# Substitutions in a nanobody against an XRE family regulator

The nanobody covers a largely helical surface, edged by loops, on an XRE family transcriptional regulator from Bacillaceae.

Target sequence: MRELNLDDLLELADEEDKLLNKKLKISKIIYETMKERNLSMKKVADQIEGIGSANISRIVHGENYKINALLKVLELLDLELEVVSKKVEK

Starting nanobody: QVQLQESGGGLVQAGGSLRLSCAASGNDFGLFKVGWYRQAPGKERELVASIFLGRFTNYADSVKGRFTISRDNAKNTVYLQMNSLKPEDTAVYYCAAVEPFLSNTIGYRPEDYDYWGQGTQVTVSS

Predicted starting complex, target first:
Amino acid sequence: MRELNLDDLLELADEEDKLLNKKLKISKIIYETMKERNLSMKKVADQIEGIGSANISRIVHGENYKINALLKVLELLDLELEVVSKKVEK
Amino acid sequence: QVQLQESGGGLVQAGGSLRLSCAASGNDFGLFKVGWYRQAPGKERELVASIFLGRFTNYADSVKGRFTISRDNAKNTVYLQMNSLKPEDTAVYYCAAVEPFLSNTIGYRPEDYDYWGQGTQVTVSS
């Protein structure tokens, strides 16, 4: 029987794996925007001073990256980062 | 678009080793999910190994401990190191790839992959 690697991610439930899942939500939006605009990692990196293709690869793969690198990529792609408080009920 | 080309196959005696390479043309191959499949005469194509998200590898039970998948994004290449080869490993080996985030599965079926190489023959003699 074939098992999905998603099960392996769930079984590795430590703080880094939970953080990875959150970062991959951001990574998906970035990748989809790059694809929609026909931008390769190189084309994105070439338009941002101090950012190389390795930075883009780290962001898309949910690896460690500096927040400033993420914010620069988001700005180039016309994406905004919004932080909202969780809704407190009752 | 991505084009894939396998290399490194050949004839080897049982117990030997080979390293297969999957070279890609096209942009952003380092972001793709990549798998190695094999097909022996008269059998269905089966997953050998896959790699995605830079950290998650998966192996068929029959090759665990003997085969290792890896990637070198600077060279746009994925490797399959095959050690302790057995006659049962004789097959045409195919490289396959698909863009990331198209599915919430790791792509263990051939139908989940959009791009395929031409294949390379591996023959293991006893």

On this surface, the target's helices present L20, L24, S27, K28, Y31, K35, M41, S57, V60 and H61, and its loops add L4, L39, S40, G62 and E63. Below, target residues are always labelled as such, and all others belong to the nanobody. Numbering is sequential along each chain and follows no antibody scheme.

All structures and outcomes here come from computation, and none has been measured. Each mutant is made from the baseline, the best design so far.

## E99Y/I106E

Q: What happens when CDR3 trades glutamate for tyrosine and isoleucine for glutamate?

A: E99Y/I106E is predicted to bind worse than the starting design, which remains the baseline. Neither can be placed reliably on the target, so contacts offer no explanation.

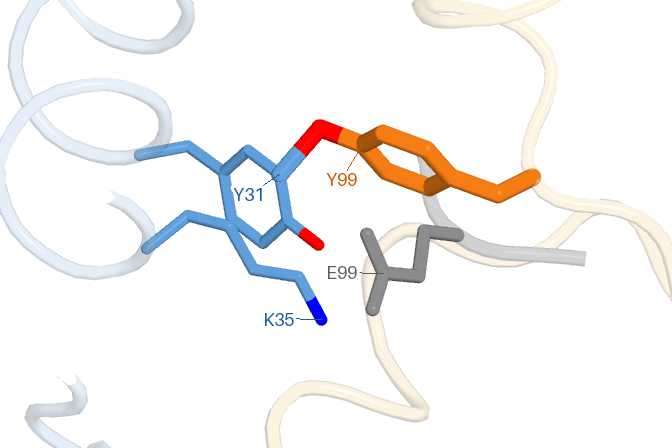
E99Y beside target Y31 and K35, with the old side chain gray, the new one orange and target residues blue, as in all close-ups. Here and below, any dashes link polar atoms that lie close in one sampled model; the text counts only contacts that most of the models share.

## N27R/R55F

Q: How does the design fare with an arginine added to CDR1 and one in CDR2 replaced by phenylalanine?

A: N27R/R55F is disfavored by the calculation and is dropped. The binding geometry is uncertain before and after, and neither substitution can be singled out.

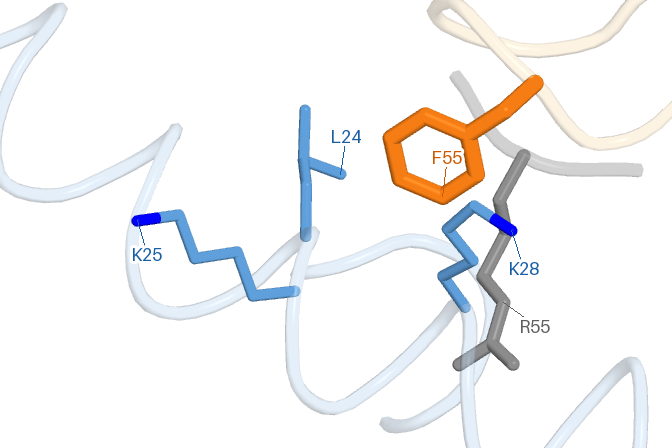
R55F near target L24, K25 and K28, with the old binder laid onto the new pose.

## T57S

Q: Does removing a methyl group from this CDR2 threonine matter?

A: T57S leaves predicted binding about the same, and the baseline stands. Serine preserves the hydroxyl, but neither design has a dependable pose from which to read contacts.

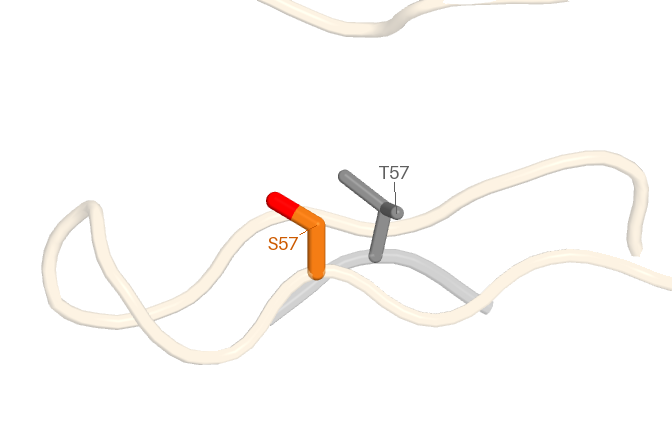
T57S, with no target residue close enough to be drawn.

## F52M/L102V

Q: What follows from a flexible methionine in CDR2 and a shorter, branched valine in CDR3?

A: F52M/L102V is predicted to improve binding and becomes the baseline. The nanobody now adopts a well-defined pose, yet M52 only grazes target H61 and V102 has no lasting contact. The benefit may be indirect, perhaps through loop shape, and this pair alone cannot show which substitution supplies it.

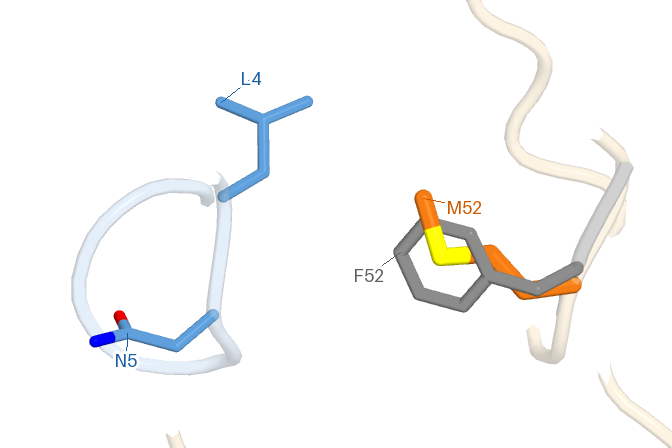
F52M with target L4 and N5.

## D28K/G54T

Q: What if a CDR1 charge is reversed while a CDR2 glycine gains a side chain?

A: D28K/G54T is strongly disfavored by the calculation and is discarded. In the baseline, D28 rests against target S40 and M41 and hydrogen-bonds to the latter's backbone, while G54 forms a backbone-to-backbone hydrogen bond with target H61. The mutant has no reliable pose. Lysine cannot accept a hydrogen bond as aspartate does, and threonine restricts the backbone, so either could be responsible.

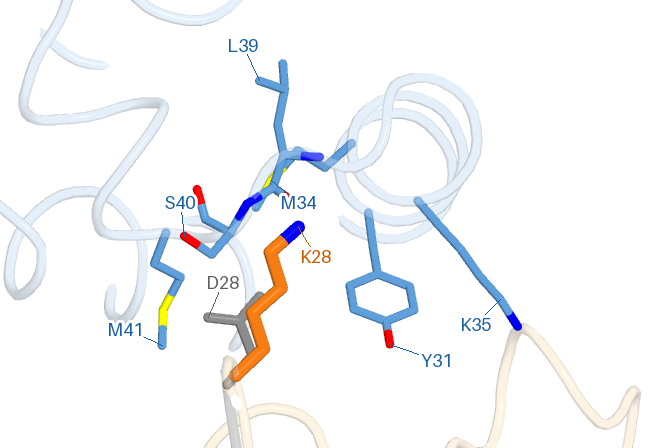
D28K laid onto the earlier design's pose, near target K35, L39, S40 and M41.

## F101W

Q: How does a larger aromatic ring fare at this CDR3 position?

A: F101W is predicted to bind far worse, so phenylalanine stays. F101 lies against target S27, K28 and Y31, whereas the tryptophan mutant cannot be placed with confidence. The site along this helix may be too confined for a double ring.

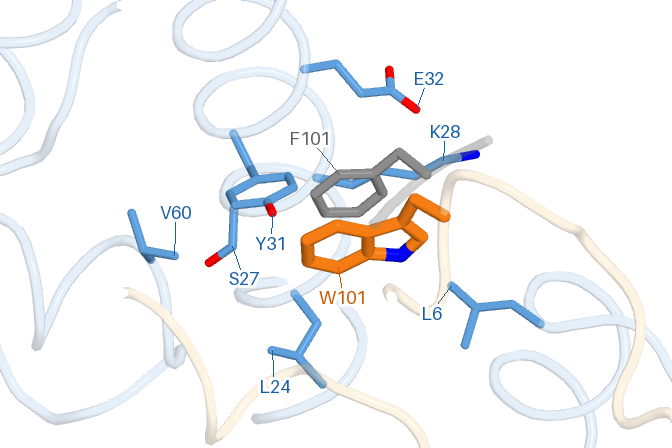
F101W among target residues including L24, S27, K28 and Y31.

## R109H

Q: What does exchanging a CDR3 arginine for histidine do?

A: R109H makes little difference to predicted binding and is not kept. R109 only brushes target E3, and histidine has no steady partner, suggesting that the charge contributes little. Elsewhere, L31 gains contact with target H61.

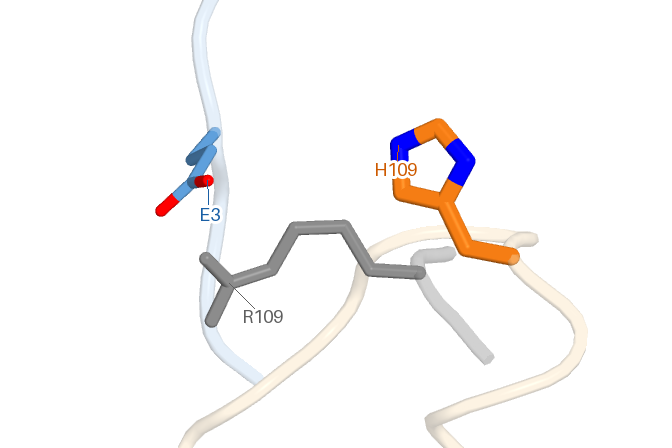
R109H beside target E3.

## D28T/L31N

Q: How does CDR1 respond to neutral, polar replacements for aspartate and leucine?

A: D28T/L31N is predicted to impair binding severely, and the baseline holds. Before the change, D28 engages target S40 and M41, and L31 nestles against target Y31, M41 and V60. Afterward, the pose is uncertain. Asparagine probably suits that hydrophobic patch poorly, though losing the aspartate could matter as much.

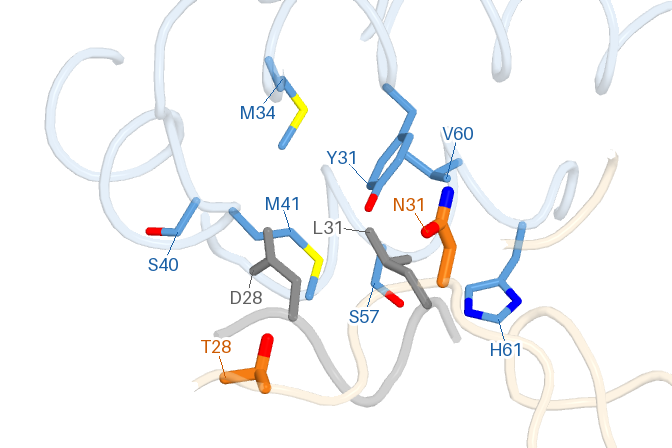
D28T/L31N laid onto the earlier design's pose, near target Y31, S40, M41 and V60.

## L31M/I106R

Q: What comes of methionine in CDR1 together with arginine in CDR3?

A: L31M/I106R is neither favored nor disfavored by the calculation, so the baseline stays. M31 keeps leucine's contacts with target Y31, M41 and V60 and adds target M34, as befits another hydrophobic chain. R106 loses isoleucine's faint contacts with target E3, L4 and N5. The pose shifts: N73 and the G30 backbone hydrogen-bond to target S57, and E99 meets target Y31, all without a net gain.

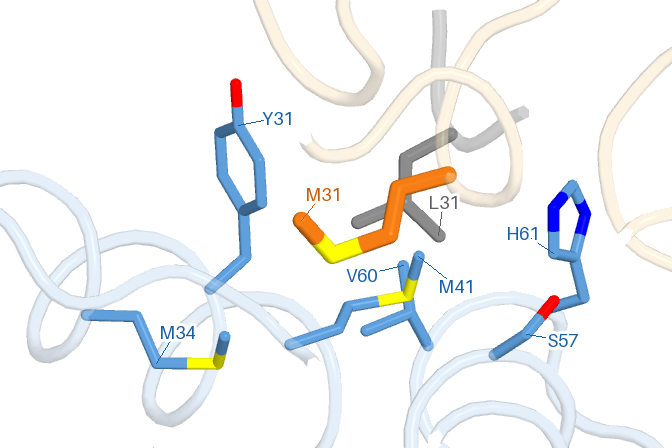
L31M with target Y31, M34, M41, S57, V60 and H61.

## G54R/G107E

Q: What happens when glycines in CDR2 and CDR3 become charged residues?

A: G54R/G107E is predicted to bind worse and is set aside. The baseline's G54 bonds through its backbone to target H61, and G107 skims target E3, but the mutant's placement is unclear. Either position may need glycine's small size or backbone freedom.

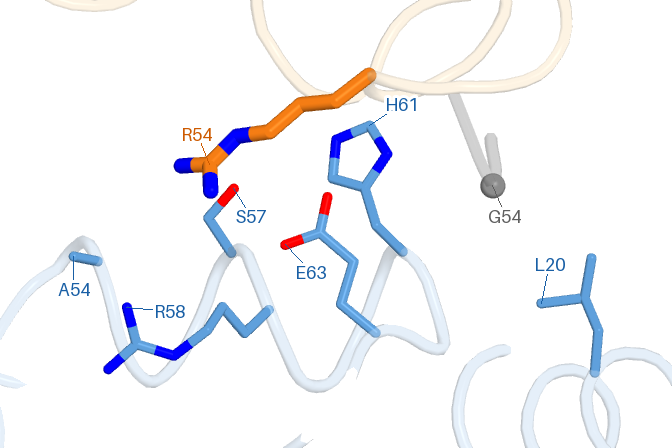
G54R laid onto the earlier design's pose, near target S57, R58, H61 and E63.

## T105N/Y108S

Q: How does CDR3 fare with asparagine for threonine and serine for tyrosine?

A: T105N/Y108S is favored by the calculation and becomes the baseline. T105 lightly touches target L4 and N5, and Y108 leans on target M1 and E3, while neither replacement keeps a steady contact. L31, however, gains target H61. Releasing the target's N-terminus may let the nanobody settle better on the helices, though the two substitutions are not tested separately.

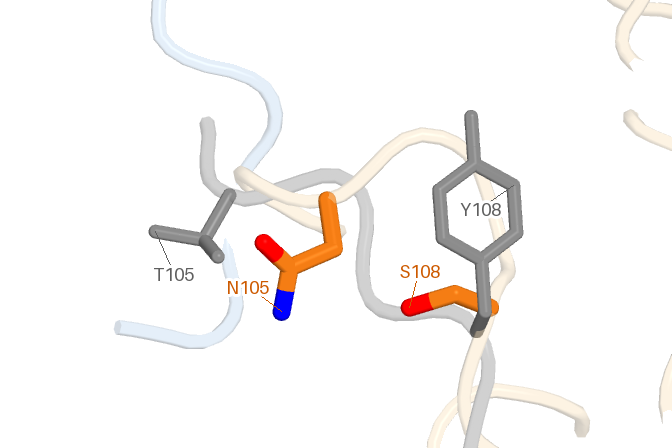
T105N/Y108S with the old binder laid onto the new pose and no target residue close enough to be drawn.

## V102L

Q: What does restoring the original leucine to this CDR3 position do?

A: V102L is predicted to bind much worse, so valine is retained. V102 has no persistent target contact, yet with leucine the pose becomes unreliable. This isolates position 102 as important in this baseline. Contacts do not explain why, but an effect on CDR3 conformation is plausible.

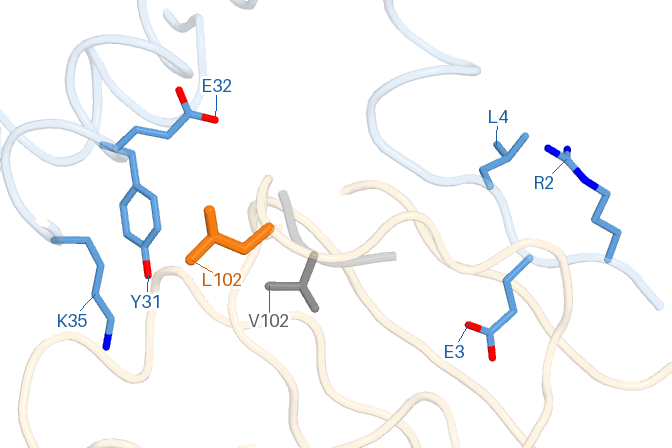
V102L with target residues including E3, L4, Y31 and K35.

## L31M/S103Y

Q: What if methionine in CDR1 is paired with tyrosine in CDR3?

A: The calculation strongly disfavors L31M/S103Y, and it is dropped. L31 sits against target Y31, M41, S57, V60 and H61, and S103 just reaches target N5, whereas the mutant has no clear pose. The earlier tolerance of M31 casts suspicion on the bulky tyrosine, but both the baseline and the partner substitution differ here.

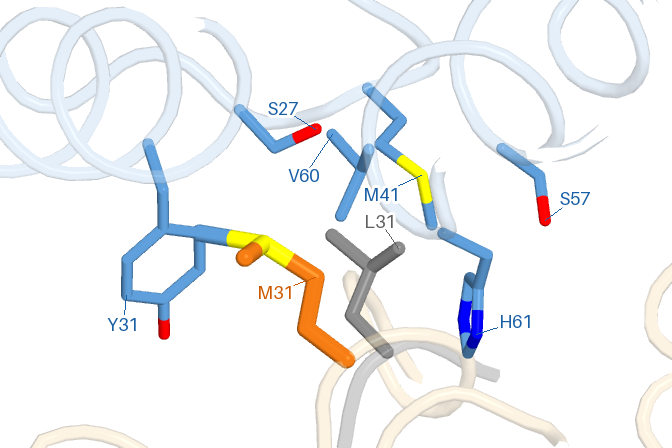
L31M with target S27, Y31, M41, S57, V60 and H61.

## F56Y/E111D

Q: What is the effect of a hydroxyl added in CDR2 and an acidic side chain shortened in CDR3?

A: F56Y/E111D is predicted to impair binding and is not adopted. Either ring at position 56 contacts target L20, and neither acid at position 111 has a steady partner. These unchanged contacts leave the loss unexplained.

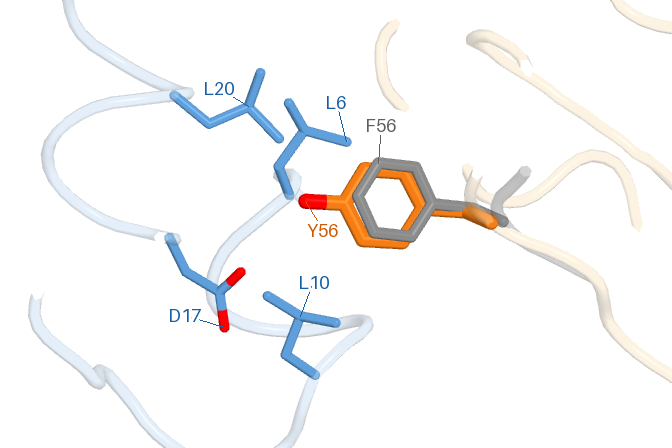
F56Y with target L6, L10, D17 and L20.

## K33N

Q: What happens when a CDR1 lysine becomes a shorter, neutral asparagine?

A: K33N is predicted to bind far better and becomes the baseline. Neither side chain steadily touches the target, but R55 gains contact with target E63, and F101 with target L24. The effect appears indirect: removing a long, charged chain may help the neighboring loops seat themselves.

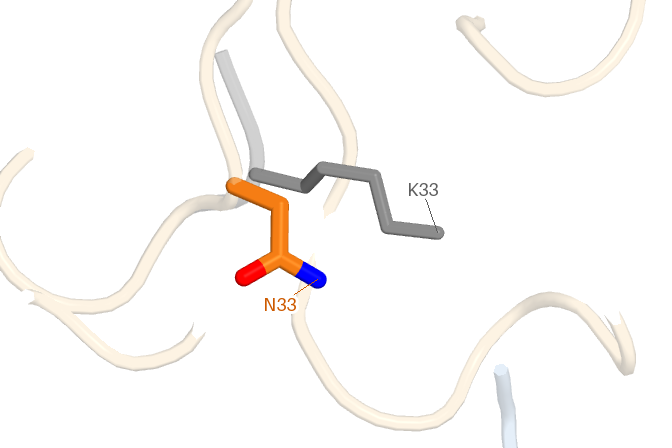
K33N, with no target residue near enough to be drawn.

## L53S

Q: How does a small, polar serine compare with leucine in CDR2?

A: L53S is heavily disfavored by the calculation, so leucine stays. L53 presses against target L24 and H61 and hydrogen-bonds to that histidine through its backbone, while serine scarcely reaches either. L31's contact and R55's hydrogen bond with target H61 also disappear. G30 and G54 gain backbone hydrogen bonds to target H61, and R55 forms a salt bridge with target E63, but these apparently cannot replace the lost packing.

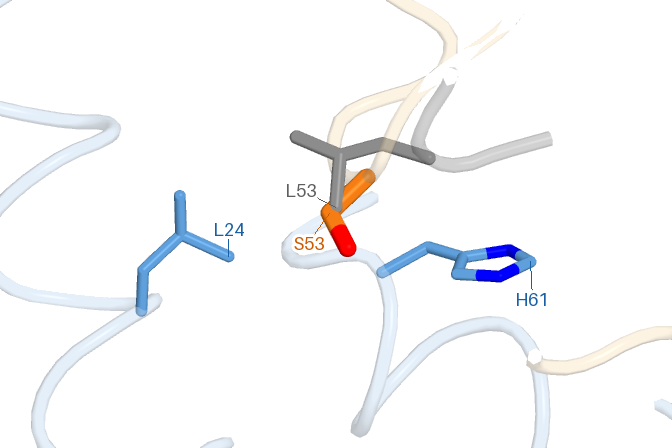
L53S beside target L24 and H61.

## R55L/V102I

Q: What follows from leucine for arginine in CDR2 and isoleucine for valine in CDR3?

A: R55L/V102I is predicted to impair binding greatly and is rejected. R55 hydrogen-bonds to the backbone of target H61 and lies against target E63, while V102 has no steady partner. The mutant's pose is unresolved. Leucine may suit this polar edge poorly, or position 102 may resist enlargement, as V102L suggests.

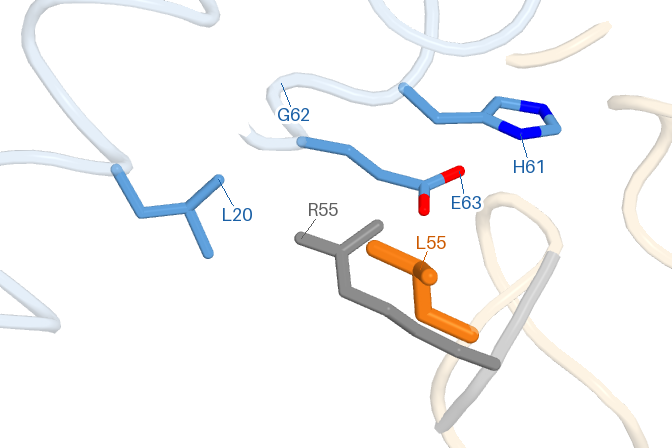
R55L laid onto the earlier design's pose, near target L20, H61, G62 and E63.

## E99R

Q: What does reversing this CDR3 charge do?

A: E99R is predicted to bind about as well as the baseline, which is kept. E99 contacts target Y31 and K35, with a hydrogen bond to the first and a salt bridge to the second. Arginine retains only the packing against target Y31. D28 gains a salt bridge with target K35, which may compensate.

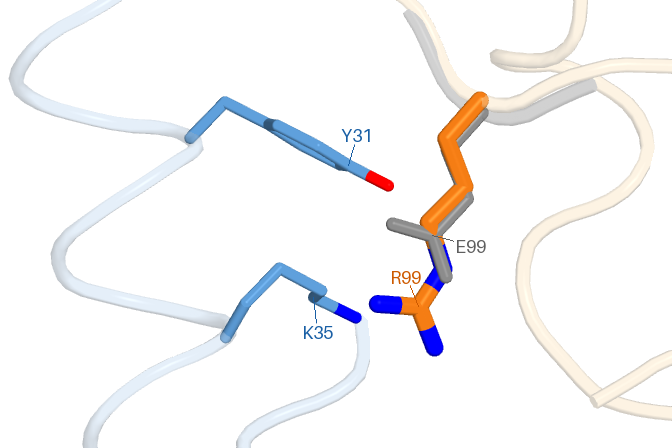
E99R beside target Y31 and K35.

## E99W

Q: How does tryptophan fare in place of the same glutamate?

A: E99W is disfavored by the calculation, and glutamate stays. Tryptophan spreads over target Y31, M34 and K35 and hydrogen-bonds to that tyrosine's backbone, but the salt bridge is gone. L31 loses target V60 and H61, and its backbone hydrogen bond moves to target Y31. R55 gains target L20, and F56 gains target L9. The bulky ring may win contacts at the cost of L31's fit.

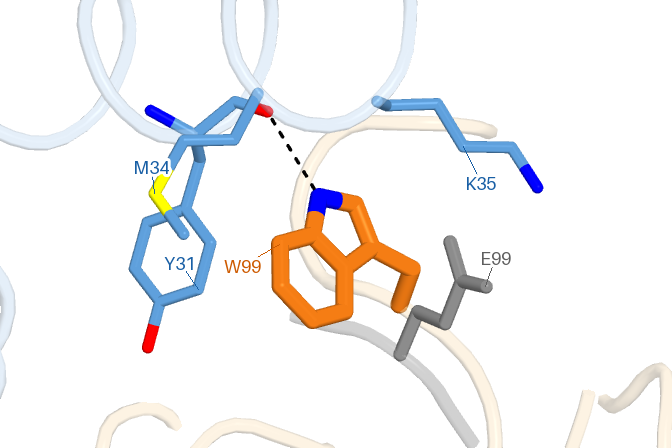
E99W with target Y31, M34 and K35.

## The design with K33N/F52M/L102V/T105N/Y108S

The best design overall carries these five substitutions. It has a confidently modelled interface and is predicted to bind far better than the start.

Final sequence: QVQLQESGGGLVQAGGSLRLSCAASGNDFGLFNVGWYRQAPGKERELVASIMLGRFTNYADSVKGRFTISRDNAKNTVYLQMNSLKPEDTAVYYCAAVEPFVSNNIGSRPEDYDYWGQGTQVTVSS

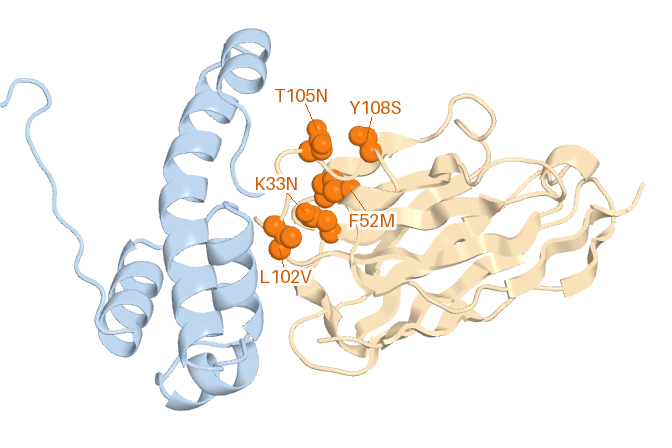
The whole final complex, with the target pale blue, the binder pale orange and side chains that differ from the start as orange spheres.

## What this target wants from a binder

The predictions favor a hydrophobic center built from all three CDRs. L31 covers target Y31, M41, S57, V60 and H61, and L53 meets target L24 and H61. Both leucines also hydrogen-bond through their backbones to target H61. F101 lies along target L24, S27, K28 and Y31, while P100 contacts target Y31 and F56 contacts target L20. Single substitutions support leucine at 53 and phenylalanine at 101 most directly.

Polar residues line the modelled rim. N27 and D28 meet target S40, D28 bonds to the backbone of target M41, and R55 engages target H61 and E63. At position 99, beside target Y31, either glutamate or arginine serves.

Away from direct contact, the calculation favors asparagine at 33 and valine at 102, with M52, N105 and S108 supported only in combinations. It disfavors serine at 53, tryptophan at 99 or 101, and leucine at 102. Replacing D28, G54 or R55 also looks risky, although that evidence comes only from paired substitutions.